# Antibody variants against a cupin domain protein

The target is a cupin domain protein from Betaproteobacteria.

Target sequence: MTRDEFLAALASEGFKEIVTVTREPNQSLDTHAHPFEAKALILAGELSIRAGEAEQRYQPGDVFHLPANESHAERYGPAGVTYLVGRK

Starting antibody Fv: VH: QVQLVQSGAEVKKPGSSVKVSCKASGYTINSGSISWVRQAPGQGLEYLGIIFLIADIANYNEKFKGRVTITADKSTSTAYMELSSLRSEDTAVYYCARAPPDDESPFGGLDVWGQGTMVTVSS VL: DVVMTQSPLSLPVTLGQPASISCRSSQSLRFDAGTSLLYWFQQRPGQSPRRLIYEASKRDSGVPDRFSGSGSGTDFTLKISRVEAEDVGVYYCMQGLRDPATFGQGTKLEIK

Here is the predicted structure of the unmutated complex.
Amino acid sequence: MTRDEFLAALASEGFKEIVTVTREPNQSLDTHAHPFEAKALILAGELSIRAGEAEQRYQPGDVFHLPANESHAERYGPAGVTYLVGRK
Amino acid sequence: QVQLVQSGAEVKKPGSSVKVSCKASGYTINSGSISWVRQAPGQGLEYLGIIFLIADIANYNEKFKGRVTITADKSTSTAYMELSSLRSEDTAVYYCARAPPDDESPFGGLDVWGQGTMVTVSS
Amino acid sequence: DVVMTQSPLSLPVTLGQPASISCRSSQSLRFDAGTSLLYWFQQRPGQSPRRLIYEASKRDSGVPDRFSGSGSGTDFTLKISRVEAEDVGVYYCMQGLRDPATFGQGTKLEIK
């Protein structure tokens, strides 16, 4: 998915804000949750998300979606990760 | 020839609002981005925010949360920045700057700048 | 916010001599393996900023080849191989990776 396609999708889904998030190489975040829904496009690097027993890997052009309050853990690749995220 | 032409200088009272326009010529604002940057007299540059034109979705510098609004009118190829609740420290030259749609940078590459709009806030 | 620190803040230079401006970011600006989102702008007296360098080392069209950018990660340099009278102005680095984009304080280049 291109950035323009992603931004159009966010706007049509009622997301009003975006932020850019950058994470350092080979770091991780232990299991946590957020009170907001998150939808993000990977711009660079690599991200793995584990929710329950499912683990998904995301590369540039991939989109991830986390419902509000869903517990998950994150791991970042050897070049870190940069992603563009809408939150609502 | 790609150009950004901004509206003229403004003198405002504290507590009022200002809306600066930024008209593109030599290309059509369909996609890509327009960013806004300001410069107080004798000071450096400060980033205000960006609008992504494909979807009219904006990102704002948190410092200006609730006071800045960035919009665009694609039919006139014009972007706008409105700053409300003006204070004397908002006195600055306000610039728009663009990036084309193939620029993937998160805050725009700022390759073409407008001429600037002086906004003076005084009582 | 990412702090961009320029050095020196004032740079008097003799015509025809080289000049070098340092920019350091408080966090890495690496976007991917080969790209750092670091920009250099020139602001001549009374004018709008003009982009000189993008992605740390790429020169814009129409920018003289006496200007060059280098560096990656957190440490970046703008070099002018031979300063000309038209180079007088203030030079800013900007990071374009982390929210919000931020500029260095500026380096005022003057002819001595």
């Amino acid at each position: 998915m291109t950035r323009d396609e992603f931004l159009a999708a966010l706007a049509s889904e009622g997301f009003k804000e975006i932020v850019t998030v950058t994470r350092e190489p080979n770091q991780s975040l232990d299991t946590h949750a957020h009170p907001f829904e998150a939808k993000a496009l990977i711009l660079a690097g690599e991200l793995s998300i584990r929710a329950g027993e499912a683990e998904q890997r995301y590369q540039p052009g991939d989109v991830f979606h986390l419902p509000a309050n869903e517990s998950h853990a994150e791991r970042y690749g050897p070049a870190g990760v940069t992603y563009l995220v809408g939150r609502k | 020839q790609v150009q950004l032409v901004q509206s003229g200088a403004e003198v405002k009272k504290p507590g009022s609002s200002v809306k600066v326009s930024c008209k593109a010529s030599g290309y059509t604002i369909n996609s890509g981005s327009i960013s806004w940057v300001r410069q107080a007299p004798g000071q450096g540059l400060e980033y205000l925010g960006i609008i992504f034109l494909i979807a009219d979705i904006a990102n704002y510098n948190e410092k200006f949360k609730g006071r800045v609004t960035i919009t665009a009118d694609k039919s006139t190829s014009t972007a706008y920045m409105e700053l409300s609740s003006l204070r004397s420290e908002d006195t600055a030259v306000y610039y728009c700057a663009r990036a084309p749609p193939d620029d993937e940078s998160p805050f725009g590459g700022l390759d073409v700048w407008g001429q600037g709009t002086m906004v003076t806030v005084s009582s | 916010d990412v702090v961009m620190t320029q050095s020196p803040l004032s740079l008097p230079v003799t015509l025809g001599q080289p000049a070098s401006i340092s920019c350091r970011s408080s966090q890495s600006l690496r976007f991917d393996a080969g790209t750092s989102l670091l920009y250099w702008f020139q602001q001549r007296p009374g004018q709008s900023p003009r982009r000189l360098i993008y992605e740390a080392s790429k020169r814009d069209s129409g920018v003289p080849d006496r200007f060059s950018g280098s560096g990656s990660g957190t440490d970046f340099t703008l070099k002018i191989s031979r300063v000309e009278a038209e180079d007088v102005g203030v030079y800013y680095c900007m990071q374009g990776l982390r929210d919000p984009a931020t500029f260095g304080q500026g380096t005022k280049l003057e002819i001595k």

All structures and binding effects here are computed, not measured.

## CDR-H2 and CDR-H3 along the target helix

Q: Is predicted binding gained or reduced with H:Ile54→His plus H:Pro101→Arg? (H: and L: mark the antibody's heavy and light chains, each numbered sequentially; target residues have no prefix.)

A: Reduced, so the starting design remains the reference, the best design so far, on which each step builds. H:Ile54 rests against Asp4 and Leu7 in the target helix, while H:Pro101 only grazes Arg3 and Asp4. The variant cannot be placed reliably, and this step cannot separate the two substitutions.

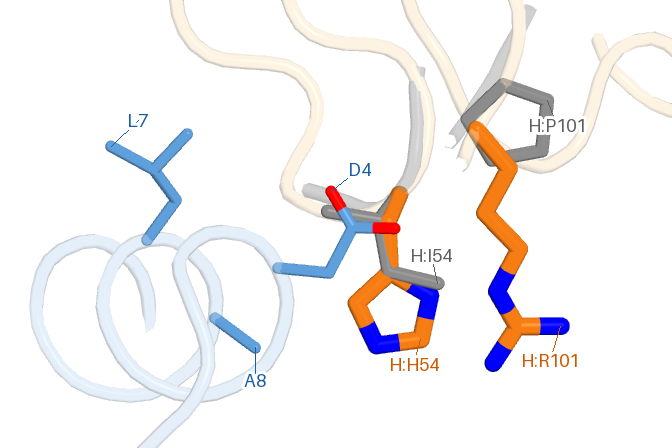
H:Ile54→His and H:Pro101→Arg, with old side chains in gray, new ones in orange, and target Asp4, Leu7 and Ala8 in blue. The close-ups each come from a single predicted structure, whose polar contacts are dashed; the text follows the consensus of the predictions, so the two can differ.

Q: Does H:Ile54→His alone weaken predicted binding?

A: Yes, severely. Isoleucine's packing on Asp4 and Leu7 gives way to an uncertain binding geometry. A flat, polar imidazole is probably a poor replacement for a branched hydrocarbon beside Leu7. The reference is unchanged.

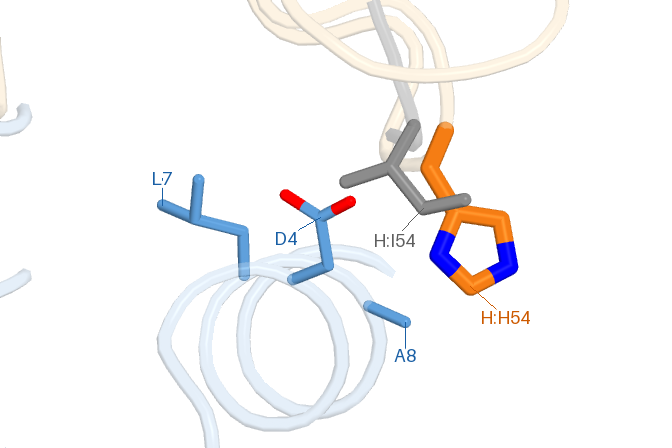
H:Ile54→His with target Asp4, Leu7 and Ala8.

Q: Can you tell me whether binding gets worse or better with H:Ala55→Glu?

A: Much worse, by prediction, so alanine stays. Its methyl group sits against Leu7, whereas the glutamate variant has no dependable placement. The added bulk, the charge or both may suit this nonpolar spot poorly.

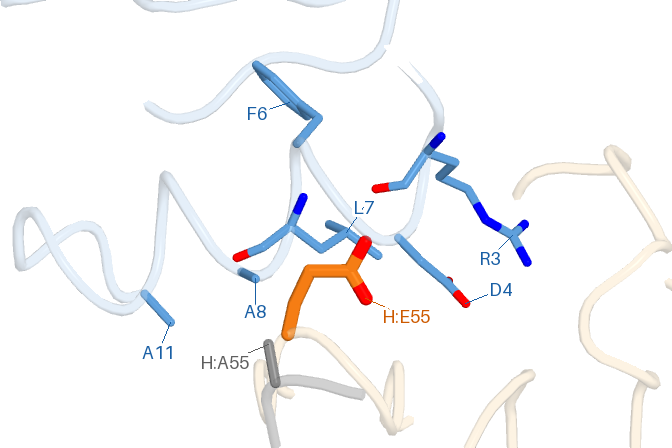
H:Ala55→Glu laid onto the reference pose, with target Arg3, Asp4, Phe6, Leu7, Ala8 and Ala11.

Q: Which direction does the modelled affinity move with H:Pro101→Ala?

A: Nowhere much. Proline brushes Arg3 and Asp4, and alanine makes a backbone hydrogen bond to Arg3. The new bond brings no clear benefit, perhaps because losing proline's rigidity offsets it. The reference keeps proline.

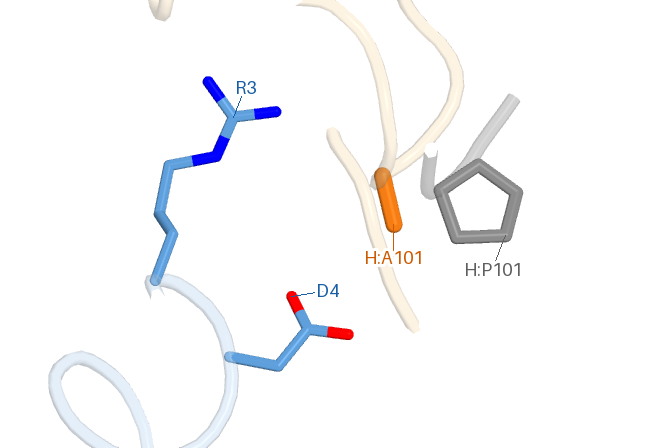
H:Pro101→Ala with target Arg3 and Asp4.

Q: Would dropping H:Ser105→Trp from the panel mean missing a better binder?

A: No, it is predicted to bind about the same, and serine stays. Both residues hydrogen-bond to Arg3 through the backbone. A contact that needs no particular side chain may explain why so large a change in size matters so little.

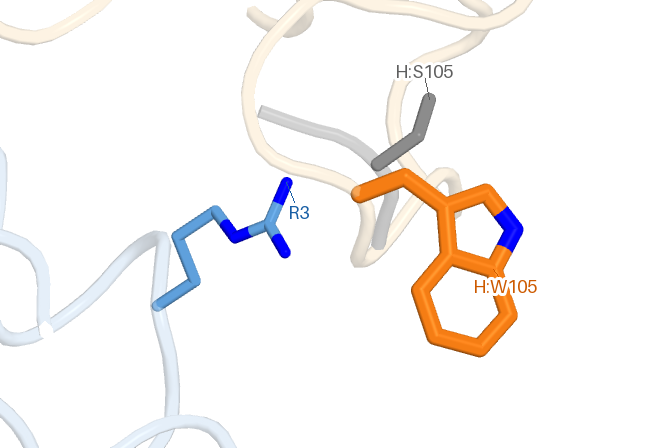
H:Ser105→Trp with target Arg3.

## CDR-H2 between helix and strand

Q: Is computed binding gained or reduced with H:Phe52→Val?

A: Greatly reduced, so the reference stands. The phenyl ring spans Arg3 and Leu7 on the helix and Ile18 on a strand. With valine, no trustworthy pose emerges. Valine is also hydrophobic, but is probably too short to bridge these surfaces.

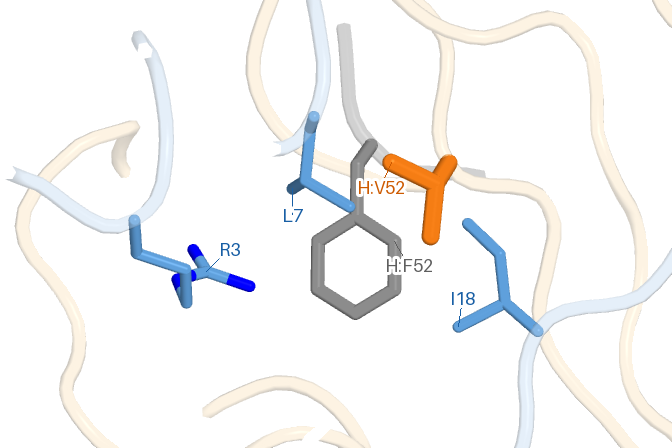
H:Phe52→Val with target Arg3, Leu7 and Ile18.

Q: Does H:Phe52→Glu weaken binding?

A: Yes, it is predicted to, and phenylalanine stays. The antibody settles into a different pose, where glutamate lies against Ile18 and hydrogen-bonds to Thr20 but lacks the ring's packing on Arg3 and Leu7. The polar contact apparently cannot make up for that loss.

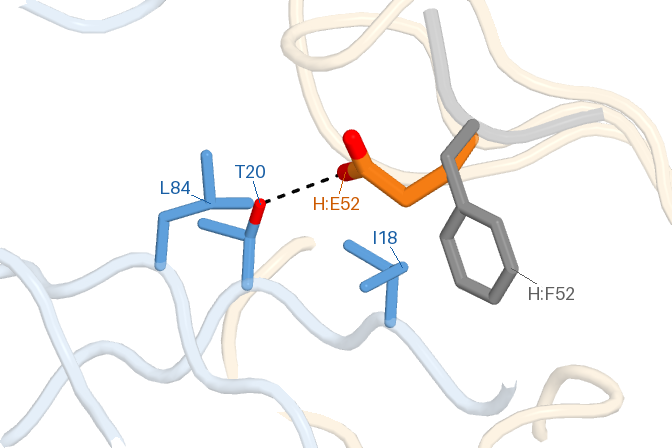
H:Phe52→Glu, with the earlier binder laid onto the new pose, beside target Ile18, Thr20 and Leu84.

## CDR-H3 beside Arg3 and Thr20

Q: Can you tell me whether binding gets worse or better with H:Glu104→Leu?

A: Better, by prediction, and this variant becomes the reference. Both residues only skim Arg3, and elsewhere L:Arg98 stops packing on Thr22. These contacts do not explain the gain.

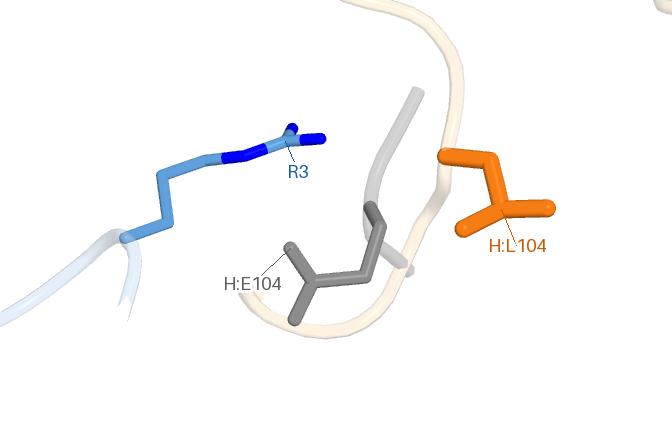
H:Glu104→Leu with target Arg3.

Q: Which direction does the predicted affinity move with H:Phe107→Gln?

A: Upward, so H:Gln107 joins H:Leu104 in the reference. Phenylalanine has only a glancing contact with Thr20 at this stage, as does glutamine, while L:Arg98 regains its packing on Thr22. An amide may suit the neighborhood of a threonine hydroxyl better than a phenyl ring does, although no hydrogen bond appears in this step.

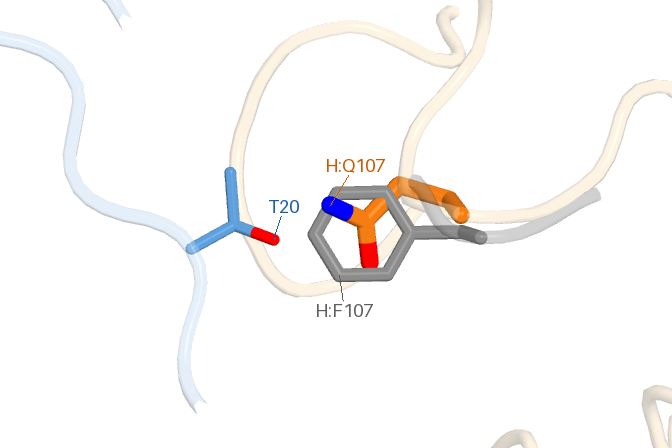
H:Phe107→Gln with target Thr20.

## Around the Leu7 and Leu43 patches

Q: Would dropping H:Ala55→Tyr from the panel mean missing a better binder?

A: No, drop it; predicted binding declines steeply. Alanine fits against Leu7, but the tyrosine variant cannot be positioned with any certainty. Since glutamate and tyrosine both fare badly despite their different chemistry, limited room is the likeliest explanation.

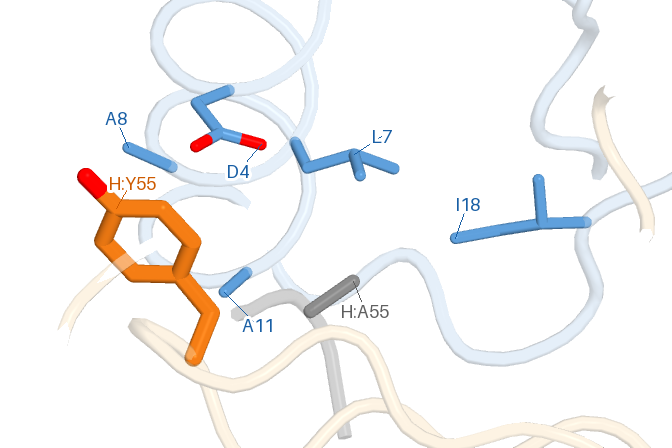
H:Ala55→Tyr with target Asp4, Leu7, Ala8, Ala11 and Ile18.

Q: Is modelled binding gained or reduced with L:Phe31→Met?

A: Reduced, so the reference keeps phenylalanine. This CDR-L1 ring covers Leu43 and Ala44, whereas methionine reaches only Leu43. A backbone hydrogen bond from H:Leu104 to Arg3, present in the current reference, also disappears. A flexible chain seems to cover this nonpolar patch less well than a flat ring.

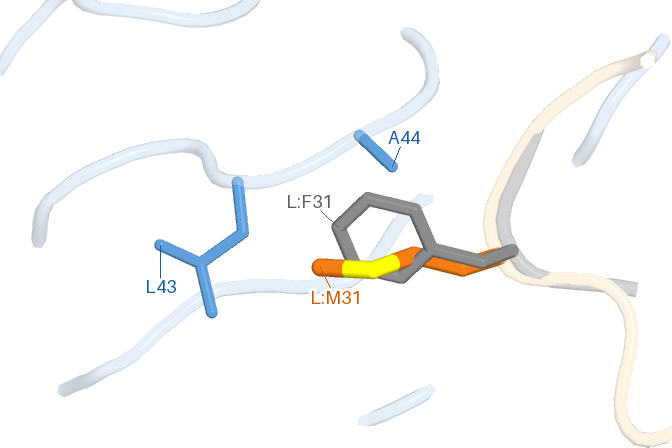
L:Phe31→Met with target Leu43 and Ala44.

Q: Does H:Phe52→Tyr together with H:Ala99→Gly weaken binding?

A: No, the pair is predicted to strengthen it, and both enter the reference. Tyrosine preserves the aromatic packing on Leu7 and Ile18, and neither alanine nor glycine at H:99 contacts the target consistently. Elsewhere, H:Gln107 gains a hydrogen bond to Thr20. The added hydroxyl or a more flexible CDR-H3 base might encourage this, but neither substitution can be credited alone.

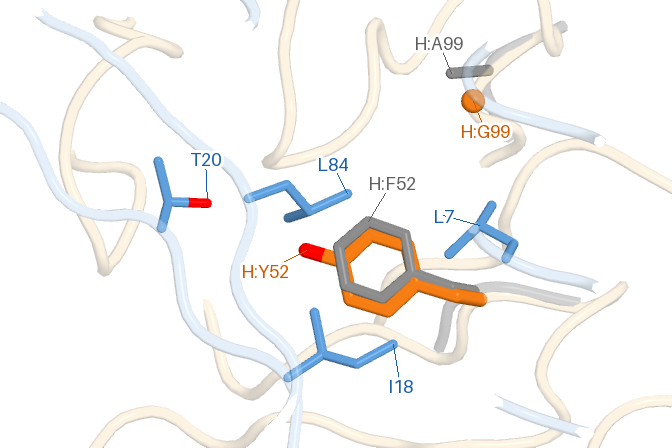
H:Phe52→Tyr and H:Ala99→Gly with target Leu7, Ile18, Thr20 and Leu84.

Q: Can you tell me whether binding gets worse or better with H:Asn59→Asp plus L:Asp99→Ser?

A: It is expected to get far worse, and neither is kept. H:Asn59 lightly touches Ile18 and Val19; aspartate packs on both and hydrogen-bonds to the Thr20 backbone. L:Asp99 grazes Val19 and Thr20, and serine only Thr20. H:Tyr52 also picks up Leu84. The added contacts do not explain the decline, though partly burying a charge at H:59 is one possible cost. Either substitution could be responsible.

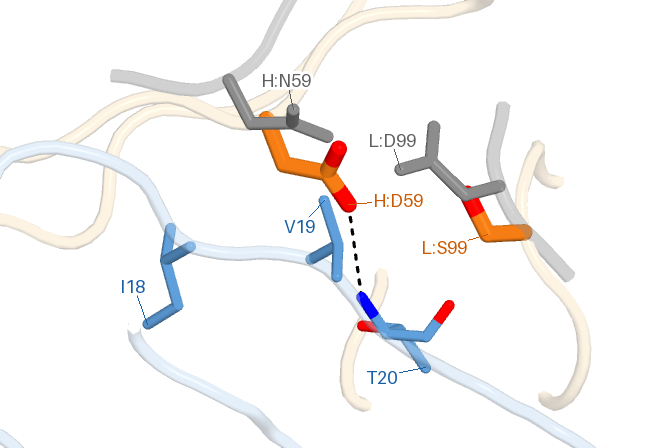
H:Asn59→Asp and L:Asp99→Ser with target Ile18, Val19 and Thr20.

Q: Which direction does the computed affinity move with H:Tyr52→Met plus L:Phe31→Trp?

A: Sharply downward, so the reference holds. Methionine retains Leu7 but trades Ile18 for Leu84, and the hydrogen bond from H:Gln107 to Thr20 is lost. Tryptophan covers Leu43 and Ala44 as phenylalanine does. The contact changes point toward H:52, but a penalty from the larger indole cannot be excluded.

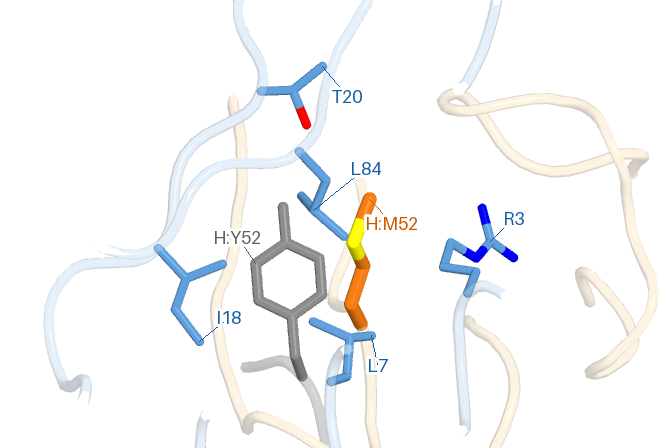
H:Tyr52→Met with target Arg3, Leu7, Ile18, Thr20 and Leu84.

Q: Would dropping L:Phe31→His from the panel mean missing a better binder?

A: No, drop it; modelled binding falls a long way. Histidine keeps phenylalanine's contact with Ala44 but loses Leu43. Taken with the methionine result, this suggests that the patch favors a side chain both broad and nonpolar.

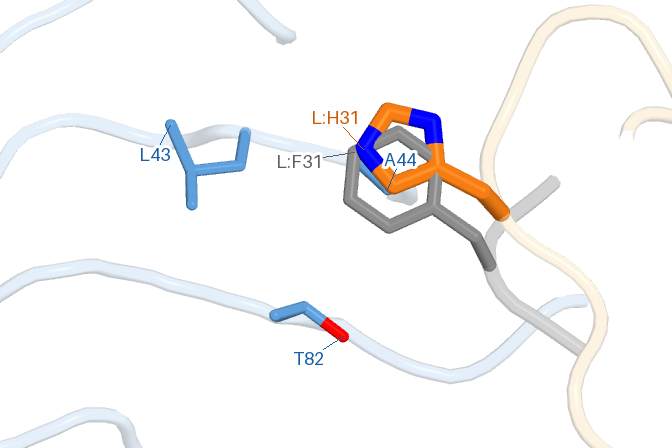
L:Phe31→His with target Leu43, Ala44 and Thr82.

Q: Is predicted binding gained or reduced with H:Tyr52→Glu?

A: Heavily reduced, and tyrosine stays. Glutamate holds Leu7 but gives up Ile18. H:Pro106 also leaves Leu43 and H:Gln107 loses its hydrogen bond to Thr20, although L:Phe31 gains packing on Thr82. The ring at H:52 probably both covers hydrophobic surface and helps seat CDR-H3.

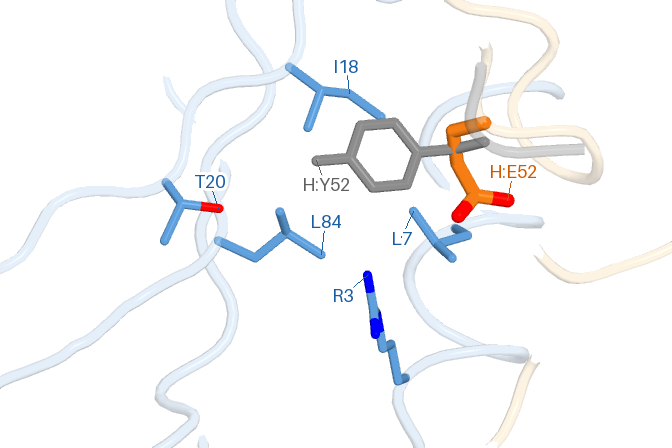
H:Tyr52→Glu with target Arg3, Leu7, Ile18, Thr20 and Leu84.

## The whole interface

The highest-ranked design carries H:Phe52→Tyr, H:Ala99→Gly, H:Glu104→Leu and H:Phe107→Gln. It is predicted to bind far better than the start, and its interface is modelled with confidence.

Final sequence: VH: QVQLVQSGAEVKKPGSSVKVSCKASGYTINSGSISWVRQAPGQGLEYLGIIYLIADIANYNEKFKGRVTITADKSTSTAYMELSSLRSEDTAVYYCARGPPDDLSPQGGLDVWGQGTMVTVSS VL: DVVMTQSPLSLPVTLGQPASISCRSSQSLRFDAGTSLLYWFQQRPGQSPRRLIYEASKRDSGVPDRFSGSGSGTDFTLKISRVEAEDVGVYYCMQGLRDPATFGQGTKLEIK

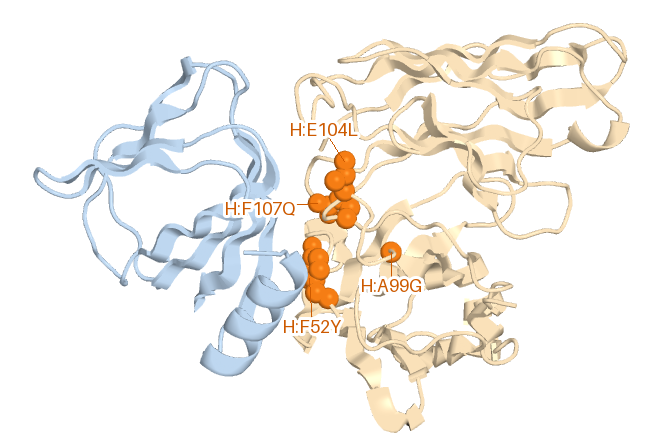
The final complex, with the target in pale blue, the binder in pale orange and side chains that differ from the start as orange spheres.

The predictions favor a largely nonpolar CDR-H2 over the target's helix and neighboring strand. That means an aromatic ring at H:52 across Leu7 and Ile18, isoleucine at H:54 against Asp4, Leu7 and Ala8, and a small residue at H:55. H:Ile57, never varied, lies along Phe15 to Ile18.

On the light chain, they favor phenylalanine at L:31 over Leu43 and Ala44. L:Leu97 packs against Thr22 and Thr82, and L:Arg98 meets Thr22 and forms a salt bridge with Glu24, though neither position is tested.

CDR-H3 appears more tolerant, accepting alanine at H:101 and tryptophan at H:105. Leucine is favored over glutamate at H:104, and glutamine, which can hydrogen-bond to Thr20, over phenylalanine at H:107. The H:Asp103 backbone holds Arg3, and H:Pro106 rests on Thr20 and Leu43.

The predictions argue against a short or acidic side chain at H:52, bulk at H:55, histidine at H:54, histidine or methionine at L:31, and the pairings of H:Asp59 with L:Ser99 and H:Met52 with L:Trp31.